Client: The target is a DUF3791 domain-containing protein from Marinilabiliales.
Target sequence: MNILSTINKQLNRQEVLEELVKVFSPYALNLLKSGGDFSYMNMYADNFRDQLLNQTNFSEYDIYTILNEACDISWRNQVNN
Starting nanobody, numbered sequentially: EVQLVESGGGLVQAGGSLRLSCAASGRTSDIFAMGWFRQAPGKERTFVARINLSDGITYYADSVKGRFTISRDNAKNTVYLQMNSLKPEDTAIYYCAAFALTRDFRFEAYWGQGTQVTVSS

Predicted structure:
């Protein structure tokens, strides 16, 4: 699955973060409700990492921090709702 | 791998208090959050409380707000759930969870074996 192709725009960190939050949100809800697993989030994270490393100047550390922050935001949004 | 050991469960009368503990060991450096979930008989496991390890911010399910408090020790490998004003509907198996993001960019969840909390009326 190609997360970045669906937005068709130049990427900066904030835009990447916001799109990843949208992708993670359905799976974050499952984790909050049932303690499910990260299988789908990891599938998207694999594709996300590969796409960003190949298409941008993001470092592996940048990608790590974006993934971590997106997970946290997705959880906060579900708990607060 | 990460191992989680819960303790502190038991039988208590309504209105009482219990404190659950969860000690994490093993590869704990990748953990970014820890929390508590519970599973009542015949029900799905549901969220109770979470603490983010980076900034200490806490989150609670609406059903436990004002009664339960999640905290951690200064060593950051043990979390606690202080449960006050307990009600029969709090009866459940309580699971500690730890959530990690590995250096390989994989999200992982680790679960304890659970500790029974029974609140009698």
């Amino acid at each position: 699955m190609n997360i970045l192709s669906t937005i068709n725009k130049q990427l900066n960190r904030q835009e990447v973060l916001e799109e990843l939050v949208k992708v993670f949100s359905p799976y974050a809800l499952n984790l909050l409700k049932s303690g499910g697993d990260f299988s789908y989030m990891n599938m998207y994270a694999d594709n996300f990492r590969d796409q960003l490393l190949n298409q941008t100047n993001f470092s592996e550390y940048d990608i790590y921090t974006i993934l971590n922050e997106a997970c946290d935001i997705s959880w906060r949004n579900q708990v607060n709702n | 791998e990460v191992q989680l050991v819960e303790s502190g469960g038991g039988l208590v009368q309504a209105g009482g208090s219990l404190r659950l503990s969860c000690a994490a060991s093993g590869r704990t450096s990748d953990i970014f959050a820890m929390g508590w979930f519970r599973q009542a008989p015949g029900k799905e496991r549901t969220f109770v409380a979470r603490i983010n390890l980076s900034d200490g911010i806490t989150y609670y399910a609406d059903s436990v707000k004002g009664r339960f408090t999640i905290s951690r020790d200064n060593a950051k490998n043990t979390v606690y759930l202080q449960m006050n004003s307990l009600k029969p509907e709090d009866t459940a198996i309580y699971y500690c969870a730890a959530f990690a993001l590995t250096r390989d960019f994989r999200f992982e969840a680790y679960w304890g074996q659970g500790t029974q909390v029974t609140v009698s009326s």
Everything said here about structures and binding comes from computational prediction, not measurement.

What does Phe99Pro+Leu101Phe+Phe107Leu do?

Consultant: It is predicted to be deleterious, with no reliable binding geometry. In the starting design, our baseline, these CDR3 residues cover hydrophobic target surface: Phe107, for example, meets target Phe24, Phe38, Met41, Leu67 and Cys71. Reshaping all three probably spoils the fit.

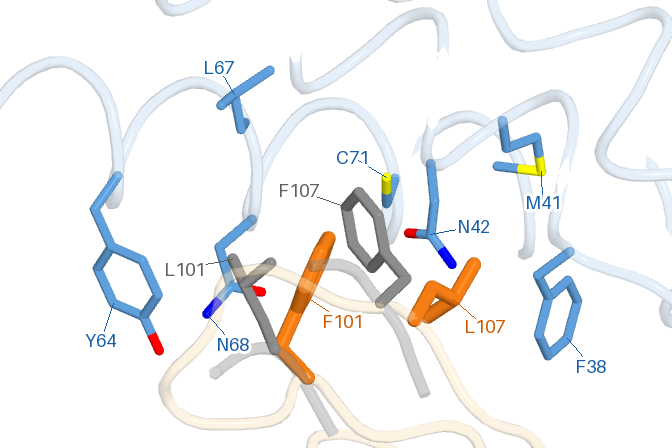
Phe107Leu and Leu101Phe near target Phe38, Tyr64 and Leu67, with old side chains gray, new ones orange and target residues blue. In every panel, a dashed line is a polar contact in that particular model; the discussion ignores those that don't recur across predictions.

Client: What about Phe32Tyr+Phe105Met+Arg106Pro?

Consultant: The modelled interface deteriorates sharply, and the placement becomes uncertain. Binder Phe105 loses the ring that lies against target Ile63, Tyr64 and Leu67, and proline may distort CDR3, but neither effect is isolated.

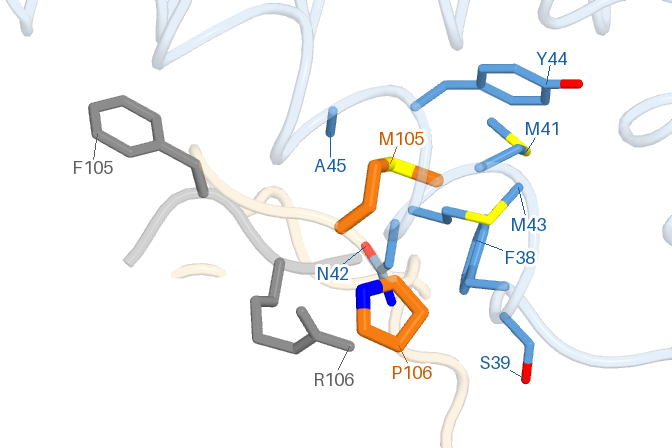
Phe105Met and Arg106Pro, superimposed on the baseline pose, near target Phe38, Met41 and Asn42.

Client: And Ser54Arg?

Consultant: It is predicted to be neutral. This CDR2 serine has no consistent partner, and arginine only grazes target Asn68, which binder Phe32 stops touching.

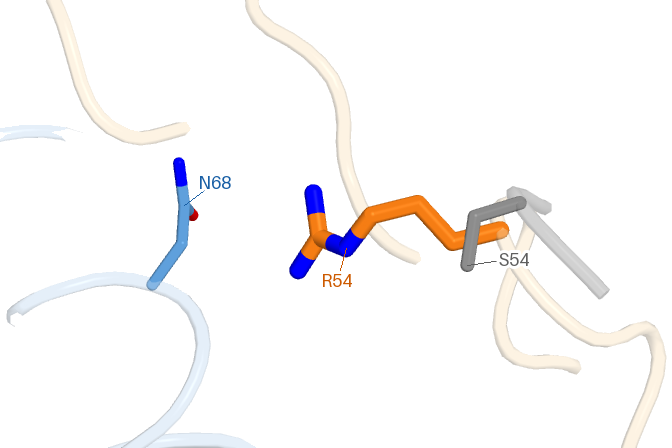
Ser54Arg beside target Asn68.

Client: How does Phe32Glu+Leu101Val+Phe105Ser fare?

Consultant: It is much less likely to bind, by the model, and finds no dependable pose. Shrinking binder Leu101 and Phe105 plausibly uncovers target Tyr64 and Leu67, while a charge replaces the ring beside target Cys71.

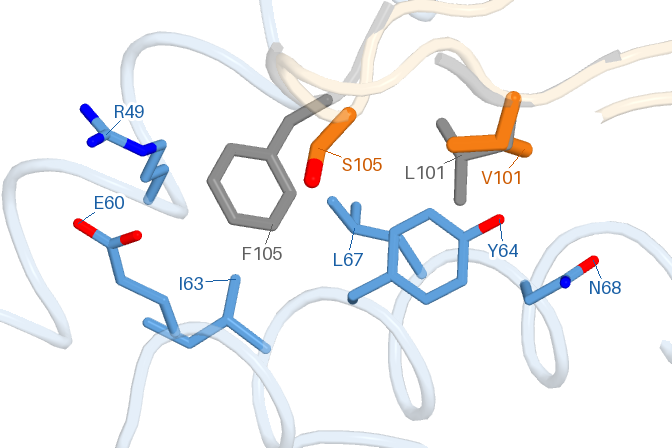
Phe105Ser and Leu101Val, overlaid on the baseline pose, with target Ile63, Tyr64 and Leu67.

Client: What if Phe32Leu is the only substitution?

Consultant: It is predicted to be tolerated, with no gain. Leucine keeps this CDR1 position against target Asn68 but loses Cys71, so a ring seems dispensable here.

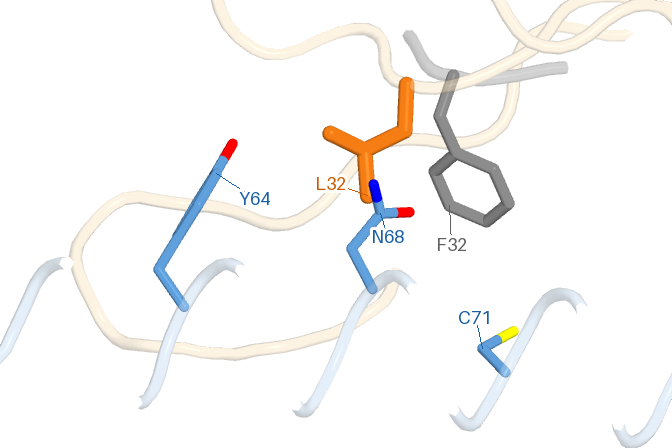
Phe32Leu near target Tyr64, Asn68 and Cys71.

Client: What happens with Asp55Gly+Asp104Gly+Phe105Gly+Glu108Tyr?

Consultant: This is computed to be unfavorable, without a trustworthy pose. The binder's three acidic residues make little or no contact, so losing Phe105 is the likeliest cause, although glycines may also loosen the loops.

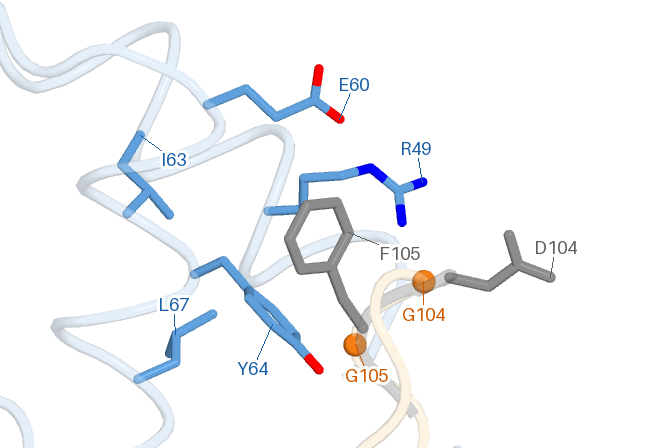
Phe105Gly and Asp104Gly near target Arg49, Tyr64 and Leu67.

Client: And Phe32His+Ser54Arg+Thr58Val?

Consultant: The modelled interface improves, and this mutant becomes the baseline. The contacts do not explain why: binder His32 keeps target Asn68 but loses Cys71, and binder Arg54 and Val58 have no stable partners.

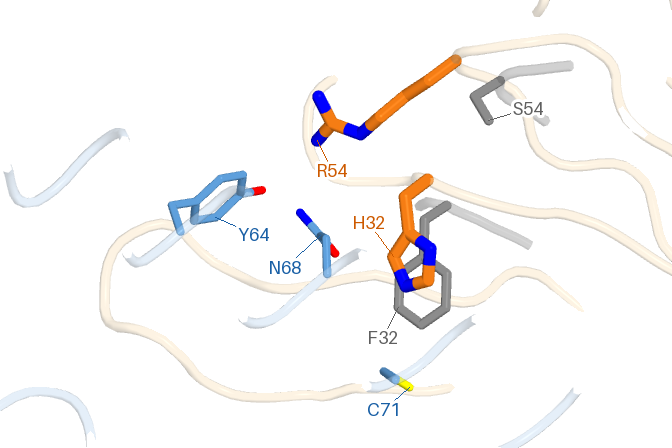
Phe32His and Ser54Arg near target Tyr64, Asn68 and Cys71.

Client: What comes of Arg50His+Phe99Asp+Leu101Tyr+Arg106Ile?

Consultant: It is predicted to be severely damaging, and no pose is convincing. Binder Arg50 and Arg106 can no longer form their salt bridges to target Asp72 and Asp46, and a charge replaces the ring against target Phe38. Blame cannot be divided among the four.

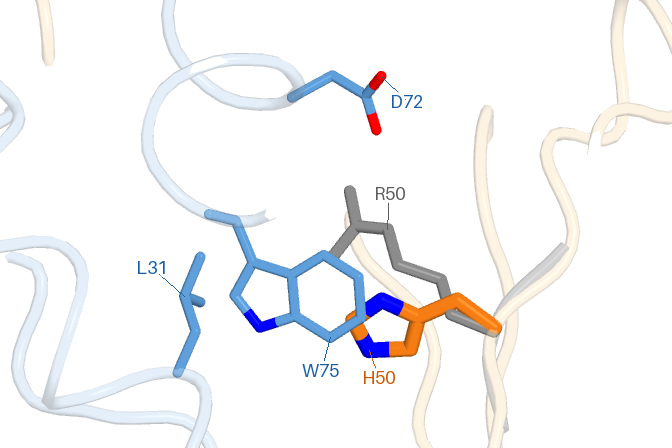
Arg50His, placed on the baseline pose, with target Leu31, Asp72 and Trp75.

Client: Does Glu108Lys change anything?

Consultant: The model finds it about equally likely to bind, so the baseline stays. Either side chain merely brushes target Phe38, suggesting that charge matters little at this edge of CDR3.

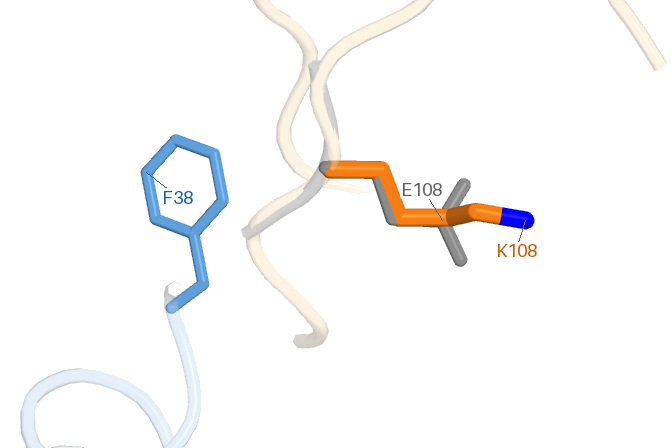
Glu108Lys beside target Phe38.

Client: How about Arg50Asn+Arg54Gln+Phe105Val+Glu108Leu?

Consultant: It is computed to be highly unfavorable, with no well-defined docking. The salt bridge from binder Arg50 to target Asp72 is removed, and valine is probably too short to cover target Tyr64 and Leu67 from position 105.

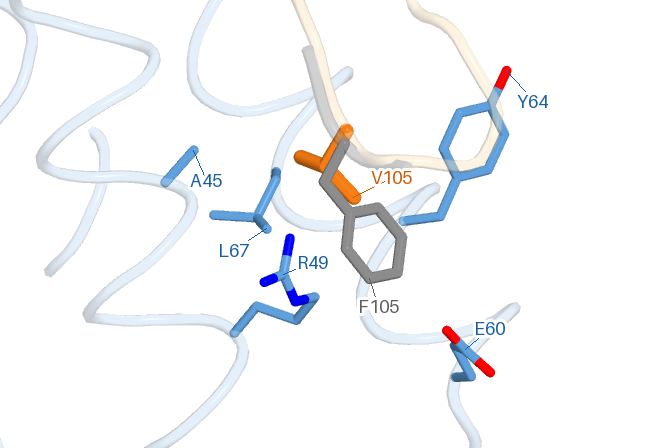
Phe105Val near target Arg49, Tyr64 and Leu67.

Client: And Arg50Pro+Asn52Thr+Asp104Glu+Glu108Lys?

Consultant: This is predicted to be strongly beneficial and becomes the baseline. The nanobody shifts position. In CDR2, Pro50 gives up the salt bridge and nestles against target Leu31, Leu32 and Trp75, while Thr52 trades a faint contact with target Asp72 for Trp75. Binder His32 gains a hydrogen bond to target Tyr27, whereas binder Glu104 and Lys108 make only glancing contacts. Compact side chains may suit this hydrophobic patch, though no substitution can take sole credit.

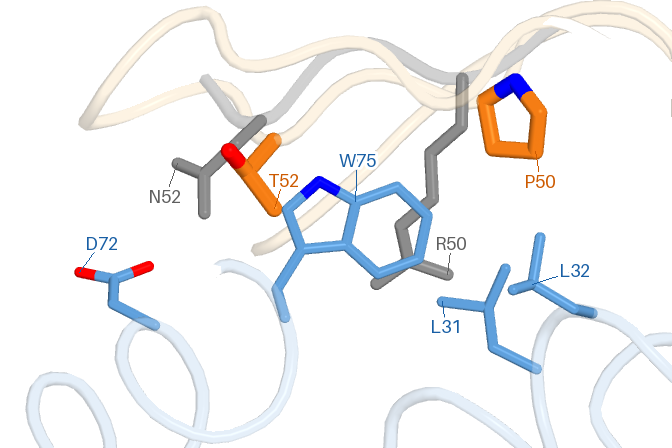
Arg50Pro and Asn52Thr, with the old binder superimposed on the new pose, near target Leu31, Leu32, Asp72 and Trp75.

Client: What does Phe99His+Phe105Tyr+Phe107Met give?

Consultant: The modelled interface deteriorates badly, and the pose moves. Binder Tyr105 hydrogen-bonds to target Glu60 but leaves Ala45, Ile63 and Leu67. Binder Met107 loses target Phe24, Tyr27, Met41 and Leu67, and binder His99 loses target Leu31. New polar bonds apparently cannot repay so much lost hydrophobic contact.

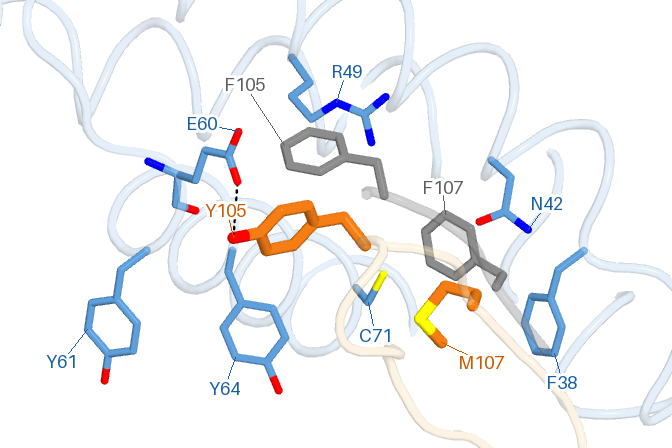
Phe105Tyr and Phe107Met with target Phe38, Asn42, Glu60 and Tyr64.

Client: And Tyr59Thr?

Consultant: That mutant is less likely to bind, by the model. The CDR2 tyrosine spans target Leu32, Trp75, Gln78 and Val79, whereas threonine just reaches Val79. Binder Arg54 also loses the salt bridge it makes to target Asp72 in the baseline. The ring's reach seems to support the whole loop.

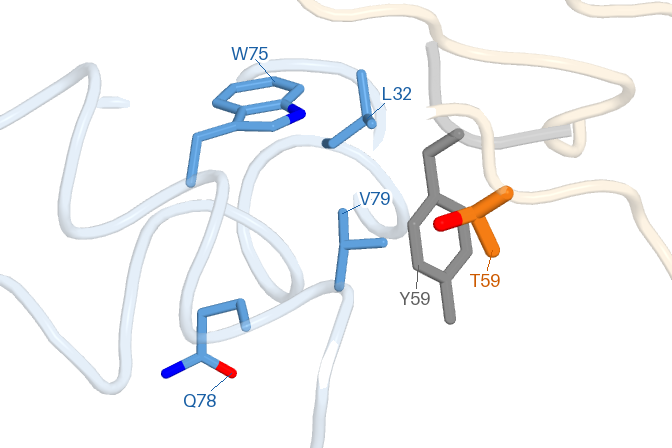
Tyr59Thr near target Leu32, Trp75, Gln78 and Val79.

Client: What about Thr52Ser+Asp55Arg+Thr102Ser?

Consultant: It is predicted to be highly deleterious. Binder Ser52, lacking threonine's methyl group, loses target Trp75. Binder Asp55, though close to target Asp72, forms a salt bridge with target Arg76, and arginine replaces that attraction with neighboring positive charges. Both plausibly hurt, while binder position 102 only skims target Tyr64 either way.

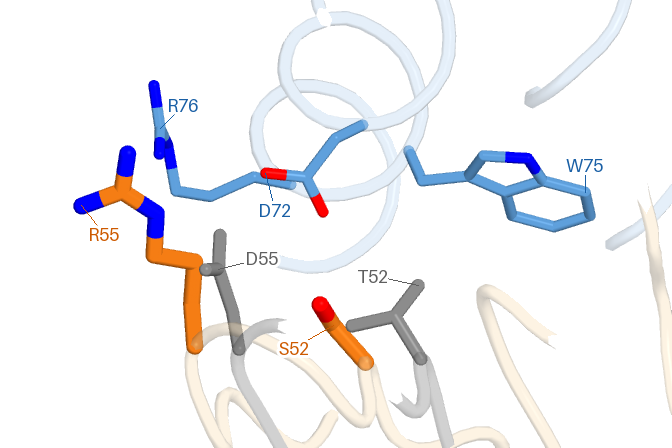
Asp55Arg and Thr52Ser near target Asp72, Trp75 and Arg76.

Client: How does Val58Thr do?

Consultant: Restoring this threonine is computed to be very unfavorable. Valine only lightly touches target Trp75 and Val79, and threonine keeps the latter, which hardly explains the drop. Binder His32 loses target Tyr27 and binder Pro50 loses target Leu31, so valine may help indirectly by positioning the binder.

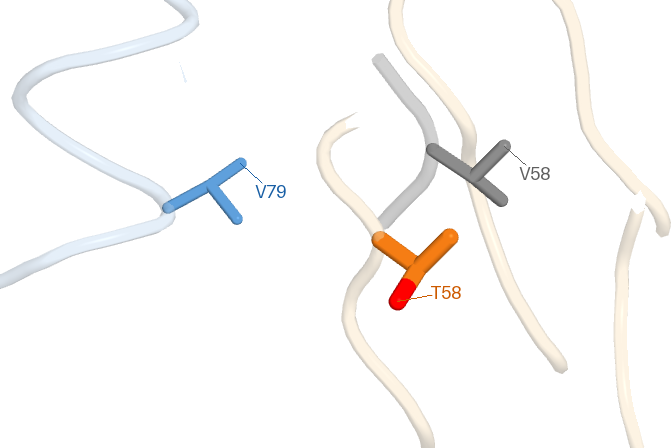
Val58Thr beside target Val79.

Client: And Arg54Ile+Tyr59Arg+Phe107Tyr?

Consultant: The model makes it far less likely to bind. Binder Ile54 cannot form the salt bridge to target Asp72, and binder Arg59 loses target Trp75 and Gln78. Binder Tyr107 hydrogen-bonds to the backbone of target Leu67 but gives up nonpolar contact with that residue and Tyr27. Any of these could contribute.

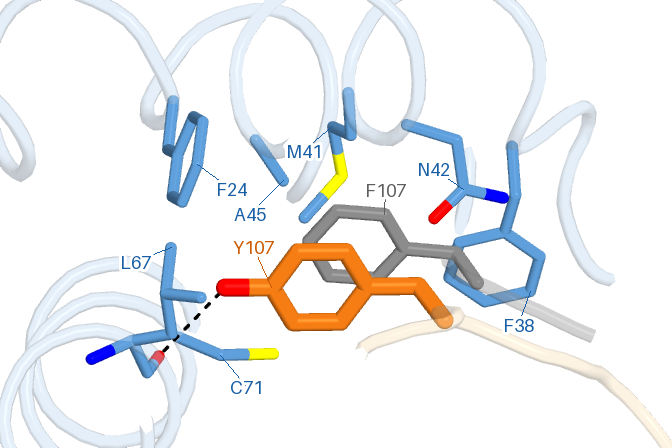
Phe107Tyr among target Phe24, Phe38, Met41, Leu67 and Cys71.

Client: What does Phe105Trp do?

Consultant: It is predicted to be advantageous and is carried forward. Tryptophan keeps target Ala45, Arg49, Ile63 and Leu67, lets go of Tyr64, and adds Leu20, Phe24 and Phe48. The larger ring system appears to fill a hydrophobic pocket that phenylalanine only partly occupies.

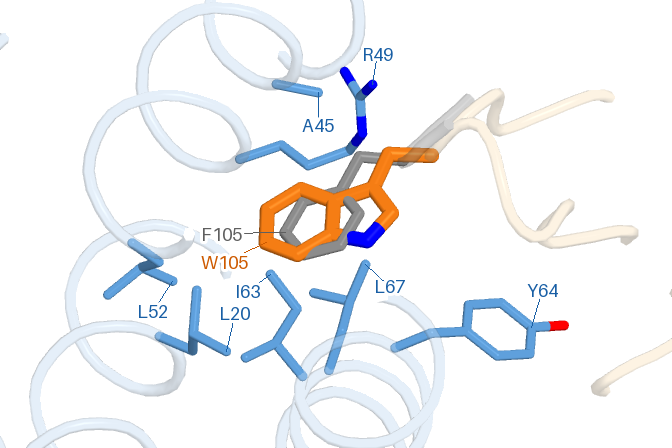
Phe105Trp among target Leu20, Ala45, Arg49, Ile63 and Leu67.

Client: Which design is best overall?

Consultant: That last mutant, Phe32His+Arg50Pro+Asn52Thr+Ser54Arg+Thr58Val+Asp104Glu+Phe105Trp+Glu108Lys relative to the start. It is predicted to be far more likely to bind, with a confidently modelled interface.
Final sequence: EVQLVESGGGLVQAGGSLRLSCAASGRTSDIHAMGWFRQAPGKERTFVAPITLRDGIVYYADSVKGRFTISRDNAKNTVYLQMNSLKPEDTAIYYCAAFALTREWRFKAYWGQGTQVTVSS

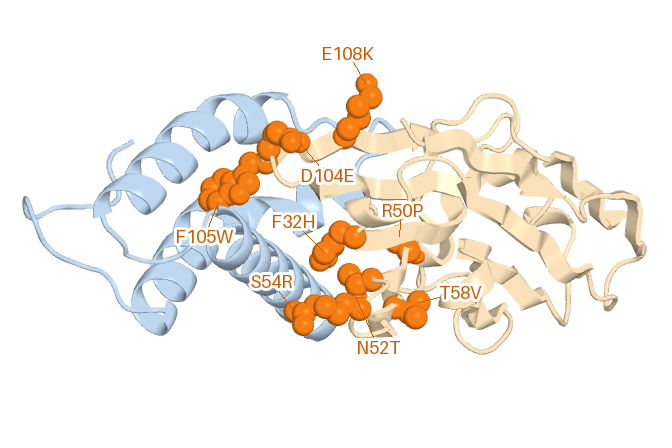
The final complex, with the target pale blue, the binder pale orange and side chains that differ from the start as orange spheres.

Client: So what does this target want from a binder?

Consultant: The predictions favor large hydrophobic side chains in CDR3: Trp105 reaching target Leu20, Phe24 and Phe48, Phe107 against target Phe38, Met41 and Cys71, and Phe99 and Leu101 alongside. In CDR2, they favor compact Pro50 and Thr52 with aromatic Tyr59 around target Trp75, supported by Val58. Polar partners complete the interface: binder His32 with target Tyr27, and binder Arg54, Asp55 and Arg106 with target Asp72, Arg76 and Asp46, respectively.

The predictions argue against shortening binder Tyr59 or returning position 58 to threonine. With less certainty, since these substitutions come in groups, they also disfavor shrinking the CDR3 aromatics, making them more polar, or placing a positive charge beside target Arg76.